# Shaping a minibinder against a GNAT acetyltransferase

An isoleucine, set on a strand among polar neighbours, offered a hydrophobic foothold on this GNAT family N-acetyltransferase from Aerococcaceae. The site around it spanned strands, loops and a helical face, and the binder was a helical miniprotein of 78 residues. All structures and changes in binding described here came from computation, not experiment.

Target sequence: MLIRSKNKNEKIVLGLLSYTYDDNVKSEVLKELLETYRNDDKREIYLYKDEASGNYVGVMAVEHNQSSVTKNEEELSIHDNIMIQRVAVIPSFRNEGIGYGLYSDLRELYPDATIIGTTTNETVDLVSKWAQQYNDEHEND

Starting binder: MRRRRRIFRYSNEPELQVFLQQLLNEAARLSGEKSKRAYRELAEEFEEDAEEFEREGLDPEIVQVLRVYARVARKHAQ

The two are predicted to dock like this:
Amino acid sequence: MLIRSKNKNEKIVLGLLSYTYDDNVKSEVLKELLETYRNDDKREIYLYKDEASGNYVGVMAVEHNQSSVTKNEEELSIHDNIMIQRVAVIPSFRNEGIGYGLYSDLRELYPDATIIGTTTNETVDLVSKWAQQYNDEHEND
Amino acid sequence: MRRRRRIFRYSNEPELQVFLQQLLNEAARLSGEKSKRAYRELAEEFEEDAEEFEREGLDPEIVQVLRVYARVARKHAQ
């Protein structure tokens, strides 16, 4: 279940964010990252709560924006988008569909937004995979 | 061809990414072989657009985004 991070114990959020790095990351870097999200109205950190254990087992950091999008070469419209910037699942819970669960919950929460990934942190690959999975599961809708 | 000309209208990466992602989402809504064919066609178009931007000396960031999305589309076409 997707939960917006709040003034809860920062240790949980920092611990989960550390899994978005390939190797060791210093705590000062993590604290600066968190501060960036806390100081920007467009940025949000979501946590995934595992209902069976009650533990937070995943994290997704996003940025909410609006974009002008051309349709049929004649029409410009304002469109909400959400960029998934970072995502991680604690190792013991990987391969249980939690990353997709974060994506699916986000898409359900903002059905009119286009979800994109980053080209630098390669979340674009995850977004495309999860979008395919979501559309496959909702093919008959 | 009309989609290639519309790409020249996007001057910033986020707007281009939204457009390209929407095209991928359309392919994802198709089923089976139709979806794979649509992804393959998108990959080819994105690659051609990237080459055209590069040949005209246009924004290297746009070329990079097109190549990333082409790679993503090809992965789904397999």

At the start, the binder's second helix lay across the target's strands, with Gln17, Val18 and Gln21 against that isoleucine, Ile116. The first helix reached target Thr70 and Glu73, while the fourth met the target helix bearing Val124, Asp125, Ser128 and Gln132. Every substitution below was in the binder, and each mutant was built on and compared with the current lead, initially the starting design.

## Mutant 1

Glu15→Asn, Tyr69→Glu, Arg71→Leu and Val72→Ala made predicted binding much weaker. No reliable pose emerged, so only the old contacts offered clues. Glu15 had rested on target Ser67, Tyr69 on target Val124, and Arg71 had formed a salt bridge with target Asp125. Placing a carboxylate by a valine while removing an aspartate's partner may have been costly.

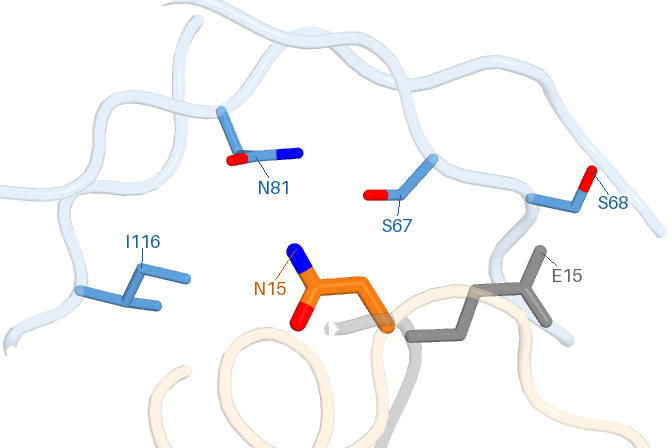
Glu15→Asn, laid onto the earlier pose near target Ser67, Ser68, Asn81 and Ile116, with the old side chain gray, the new one orange and target residues blue. Only one of the repeated predictions is pictured each time, with dashes for its possible hydrogen bonds; the text counts only contacts that most of the models share.

## Mutant 2

With Pro14→Leu, Gln22→Ile, Lys34→Glu and His76→Met, predicted binding was stronger, and this became the current lead. In the second helix, Leu14 reached target Asn65, and Ile22 traded a hydrogen bond to target Thr114 for packing against target Val69. Met76 gave up histidine's hydrogen bond to target Ser128 but lay along Ser128, Lys129 and Gln132. Glu34 made no lasting contact. Better nonpolar packing plausibly helped, though no single substitution could be credited.

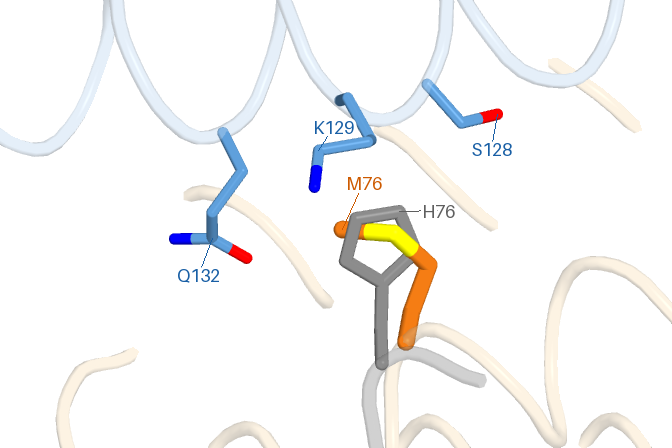
His76→Met beside target Ser128, Lys129 and Gln132.

## Mutant 3

Glu15→Asp and Ser35→Arg strengthened predicted binding, and both were carried forward. Glu15 had only grazed target Ser67 and Ser68 in the current lead, whereas the shorter Asp15 settled against both and hydrogen-bonded to the Ser68 backbone. In the third helix, Arg35 spanned a gap that serine could not, hydrogen-bonding to target Gln132 and forming a salt bridge with Asp136. Either or both could explain the gain.

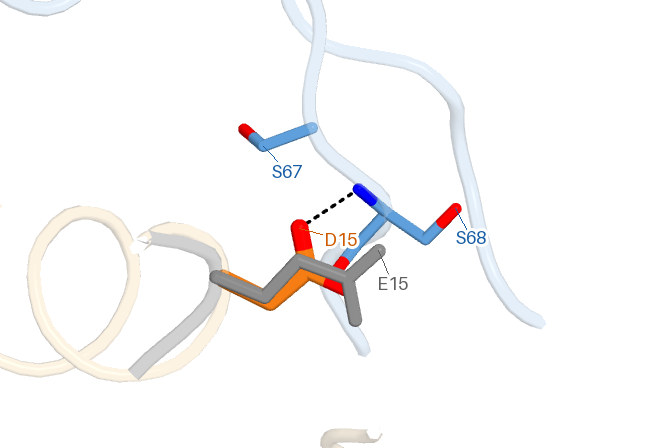
Glu15→Asp beside target Ser67 and Ser68.

## Mutant 4

Arg2→Met with Ala28→Gln gave weaker predicted binding. Position 2 had no steady contact either way. Ala28 had fitted against target Gln132, while the longer glutamine moved to Ala131 and hydrogen-bonded to Asn135. Binder Val18 lost target Ile116, and Arg35 lost its hydrogen bond to Gln132, suggesting that the new bond came with a poorer overall fit.

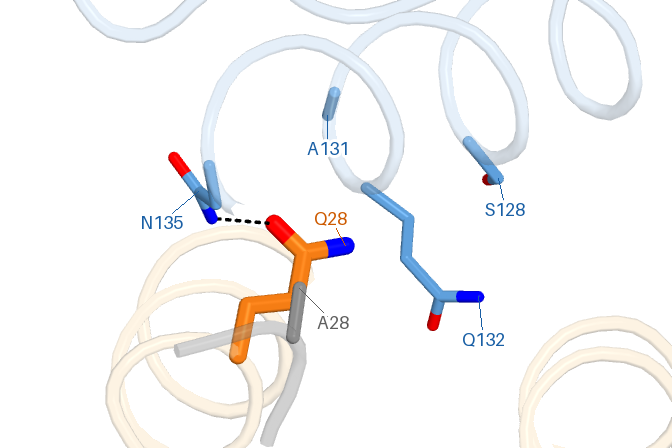
Ala28→Gln among target Ser128, Ala131, Gln132 and Asn135.

## Mutant 5

For Leu14→Phe, Val18→Ile, Ala28→Ser and Arg29→Asp, binding was predicted to be weaker. Phe14 extended its packing from target Asn65 to Asn81, Met83 and Ile116, and both Ser28 and Asp29 hydrogen-bonded to target Asn135. However, Ile18 lost valine's contacts with target Ser67 and Thr114, and binder Asp15 came off Ser67. Extra bulk may have disturbed how the second helix sat on the strands.

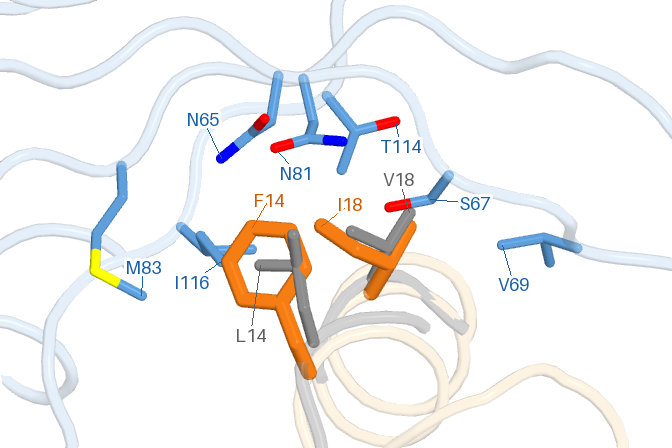
Val18→Ile and Leu14→Phe over target Asn65, Ser67, Val69, Asn81, Met83, Thr114 and Ile116.

## Mutant 6

Arg9→Leu, Leu14→Pro, Asp15→Glu and Val68→Ala weakened predicted binding greatly. Restoring the starting residues at 14 and 15 removed the packing on target Asn65 and the hydrogen bond to the target Ser68 backbone. Leu9 lost arginine's contact with target Glu73, while Ala68 still touched target Thr119. The result was consistent with Leu14 and Asp15 being useful, without isolating either.

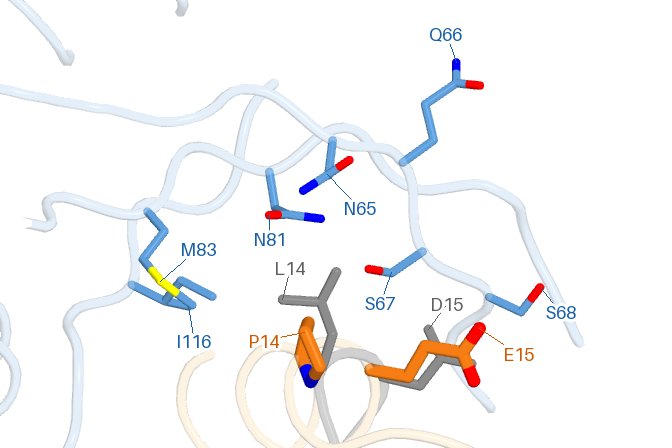
Asp15→Glu and Leu14→Pro near target Asn65, Ser67, Ser68 and Ile116.

## Mutant 7

After Gln21→Asn, Arg29→Ser, Arg35→Ala and Tyr39→Phe, predicted binding was far weaker. Asn21 kept glutamine's contacts with target Thr114 and Ile116, and position 29 had little to lose. The clearer damage was around target Gln132. Ala35 reached neither it nor Asp136, and Phe39 lacked the hydroxyl that had hydrogen-bonded to it. Dismantling this polar cluster probably contributed.

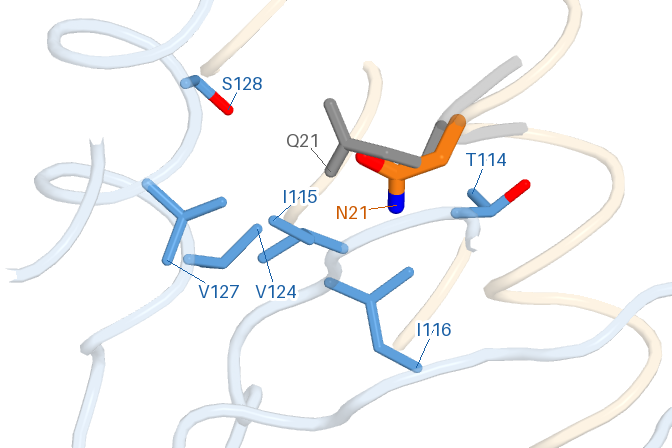
Gln21→Asn near target Thr114, Ile115, Ile116 and Val124.

## Mutant 8

Gln21→His and Met76→Leu also produced much weaker predicted binding. His21 kept its packing and added a hydrogen bond to the target Ile115 backbone, but Leu76 held only target Gln132, losing Ser128 and Lys129. Binder Val18 slipped off target Ile116, and Arg35 off Gln132. A rigid ring and a branched chain may have fitted less well than the flexible residues they replaced.

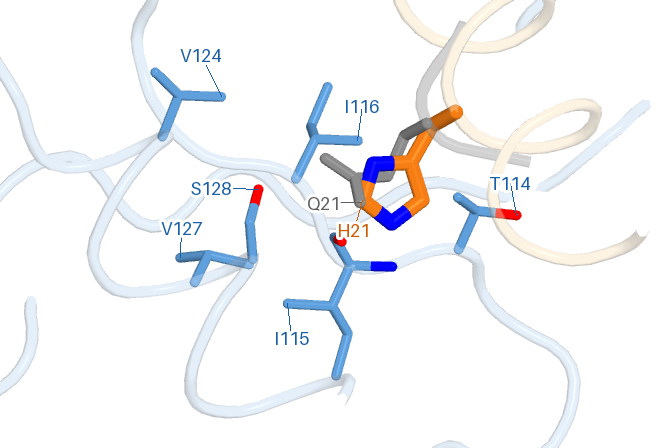
Gln21→His near target Thr114, Ile115, Ile116 and Val124.

## Mutant 9

The combination of Arg2→Tyr, Tyr10→Ser, Asp15→Thr and Arg29→Gln left predicted binding far weaker. The complex could not be modelled with confidence. Previously, Tyr10 in the binder's first loop had leaned on target Val69, and Asp15 had bonded to the target Ser68 backbone. Losing both the ring and the carboxylate along one strand was a plausible cause, since positions 2 and 29 had hardly engaged the target.

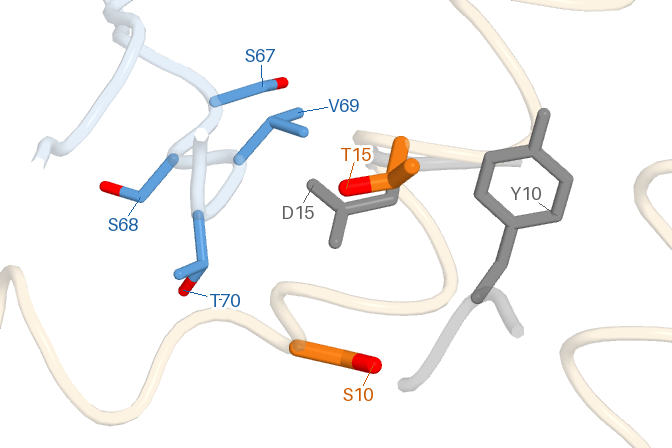
Asp15→Thr and Tyr10→Ser along target Ser67, Ser68, Val69 and Thr70.

## Mutant 10

Ile22→Met plus Val72→Arg sharply weakened predicted binding. Met22 still met target Val69. Arg72 left valine's place on target Val124 to pack against Asp125 and Ser128, forming a salt bridge and a backbone hydrogen bond with Asp125. Meanwhile, binder Arg71 lost its own bridge to that aspartate, and Met76 lost target Lys129. The long arginine seemed to displace existing interactions as it made new ones.

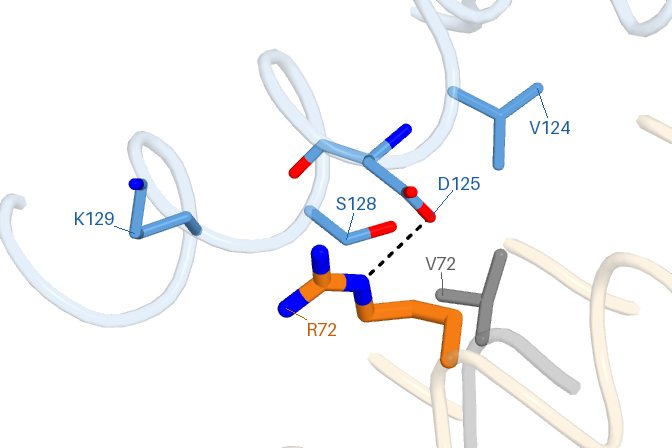
Val72→Arg among target Val124, Asp125, Ser128 and Lys129.

## Mutant 11

With Tyr10→Ile, Val18→Phe, Ala28→Ile and Ser31→Ala, the prediction was for much weaker binding. Phe18 reached target His79 but abandoned Asn81 and Ile116. Target Val69 lost its contacts with binder positions 10, 19 and 22. Ile28 spread onto target Ala131 and Asn135, and position 31 stayed uninvolved. The phenyl ring may have been too large for the space valine had filled.

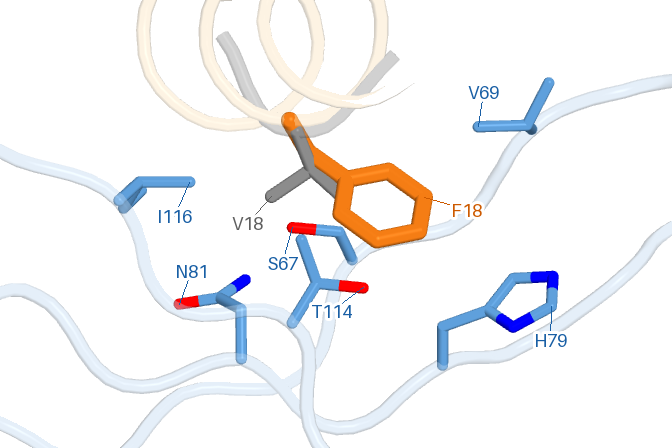
Val18→Phe over target Ser67, Val69, His79, Asn81, Thr114 and Ile116.

## Mutant 12

Arg3→Tyr, Ile62→Leu, Gln64→Lys and Val72→Thr yielded stronger predicted binding, making this the current lead. Threonine, nearly valine's shape, kept the packing on target Val124 and added a hydrogen bond to Asp125. Binder Val68 also gained contact with Val124. Tyr3 and Leu62 had no steady target contact, and Lys64 only brushed target Thr119 and Thr120. Thr72 was thus the likeliest contributor, although it was never tested alone.

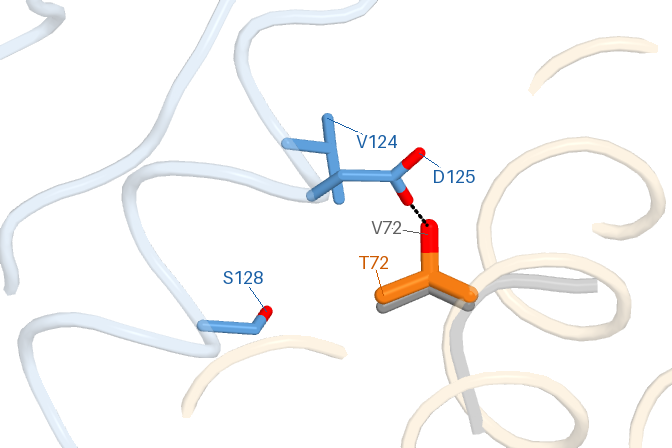
Val72→Thr beside target Val124, Asp125 and Ser128.

## Mutant 13

Phe8→Arg and Asn25→Asp made binding far weaker in the prediction. Phe8 had no steady target contact, and Asn25 had merely skimmed target Thr114, Ala131 and Asn135. Neither replacement engaged the target, so direct contacts explained little. Elsewhere, binder Tyr10, Asp15 and Gln17 lost their packing on target Val69, Ser67 and Ile116, respectively. The new charges may have altered the binder's fold or seating.

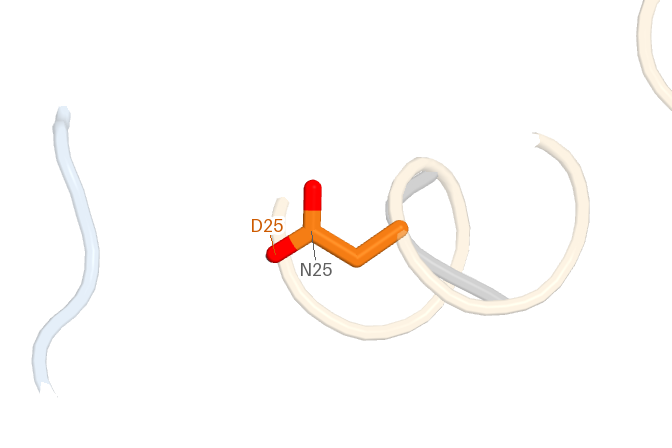
Asn25→Asp, with the old binder laid onto the new pose and no target residue close enough to draw.

## Mutant 14

For Arg6→Leu, Asn25→Asp, Lys64→Arg and Met76→Gln, predicted binding was again much weaker. There was no dependable pose to inspect. Arg6 had lain against target Thr70 and Glu73, and Met76 along the target helix, so separate parts of the interface changed together. Asp25 had now appeared in two poor mutants, which made it suspect without establishing blame.

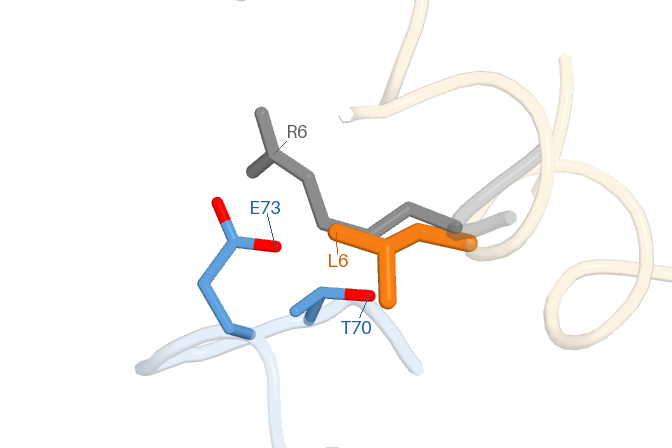
Arg6→Leu, laid onto the earlier pose beside target Thr70 and Glu73.

## Mutant 15

Arg6→Asn, Arg9→Gln, Leu14→Phe and Tyr69→His weakened predicted binding. Replacing both first-helix arginines removed their contacts with the acidic target Glu73, including Arg9's hydrogen bond to its backbone. His69 still touched target Val124. Phe14 again spread over target Asn81, Met83 and Ile116, and again its neighbour Asp15 suffered, this time losing target Ser68. The ring's wider reach may have come at that neighbour's expense.

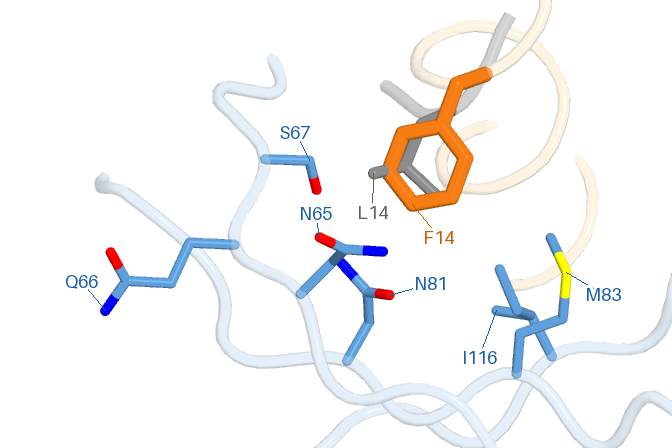
Leu14→Phe near target Asn65, Ser67, Asn81, Met83 and Ile116.

## Mutant 16

Arg2→Thr, Val18→Thr, Arg35→Tyr and Met76→Ile led to far weaker predicted binding. Thr18 hydrogen-bonded to target Ser67 but lost Asn81 and Ile116, so the valine-to-threonine swap seemed less suited here than at position 72. Tyr35 touched target Gln132 but could not form a salt bridge with Asp136, and Ile76 retained only target Ser128. Position 2 lost just a glancing contact.

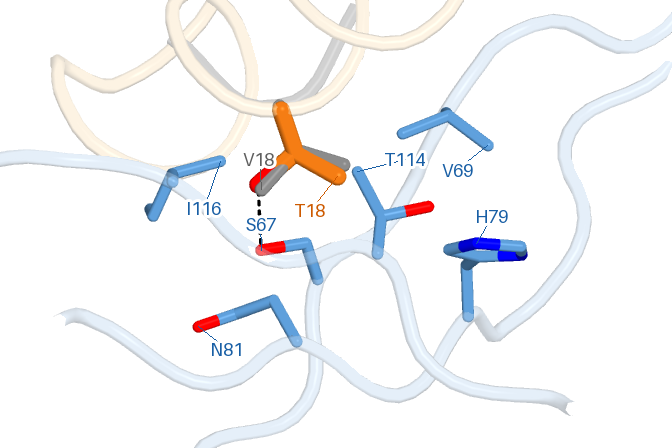
Val18→Thr over target Ser67, Val69, Asn81, Thr114 and Ile116.

## Mutant 17

Ser11→Thr and Phe19→Ala left predicted binding essentially unchanged, and the current lead was kept. Loop position 11 made no steady contact, and position 19 only grazed target Val69 with either side chain. Removing an entire aromatic ring was tolerated, presumably because it lay at the edge of the interface.

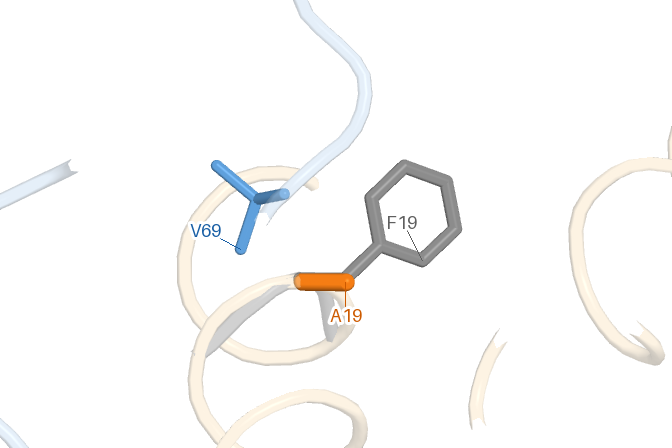
Phe19→Ala near target Val69.

## Mutant 18

With Arg2→Met, Arg9→Tyr, Gln21→Met and Arg71→His, predicted binding came out weaker. Tyr9 only brushed target Glu73, losing arginine's hydrogen bond to its backbone. Met21 preserved the packing on target Thr114 and Ile116, but binder Gln17 lost its bond to the target Gly117 backbone. Positions 2 and 71 had little or no contact in this lead, so the lost hydrogen bonds were the more likely explanation.

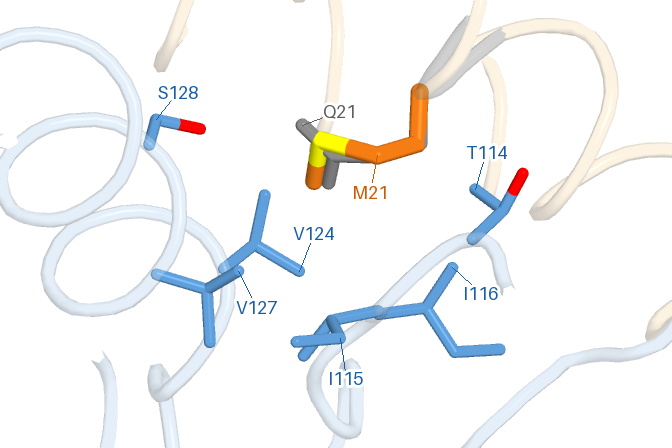
Gln21→Met near target Thr114, Ile115, Ile116 and Val124.

## The final design

Mutant 12 was the best overall, with a confidently modelled interface and much stronger predicted binding than the start. It combined the substitutions of mutants 2, 3 and 12.

Final binder: MRYRRRIFRYSNELDLQVFLQILLNEAARLSGEERKRAYRELAEEFEEDAEEFEREGLDPELVKVLRVYARTARKMAQ

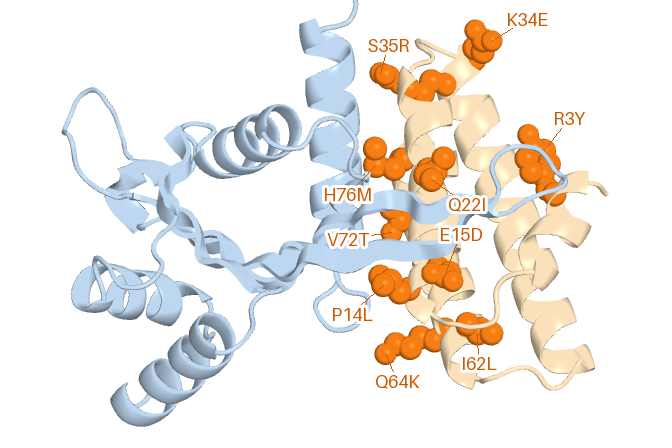
The final complex, with the target pale blue, the binder pale orange and side chains that differ from the start as orange spheres.

## What this target wants from a binder

On the target's strands, the predictions favored a compact hydrophobic Val18 between target Val69 and Ile116, supported by binder Tyr10, Leu14 and Ile22. Around it they favored polar side chains of suitable length: Asp15 for the target Ser68 backbone, Gln17 for the Gly117 backbone, and Gln21 against Thr114 and Ile116. Binder Arg6 and Arg9 suited the acidic Glu73 loop.

On the target's helix, they favored binder Val68 and Tyr69 against Val124, a small hydroxyl-bearing Thr72 and a positive Lys75 for Asp125, and an unbranched Met76 along Ser128, Lys129 and Gln132. Target Gln132 was also met by a small Ala28, the hydroxyl of Tyr39 and a long Arg35 that reached on to Asp136.

The predictions disfavored mutants with extra bulk at binder positions 18, 28 or 72, phenylalanine at 14, replacements for Gln21 or Met76, or aspartate at 25. Because substitutions always came in groups, these preferences remained inferences. Across the series, a new hydrogen bond or salt bridge tended to go with stronger predicted binding only when the surrounding packing survived.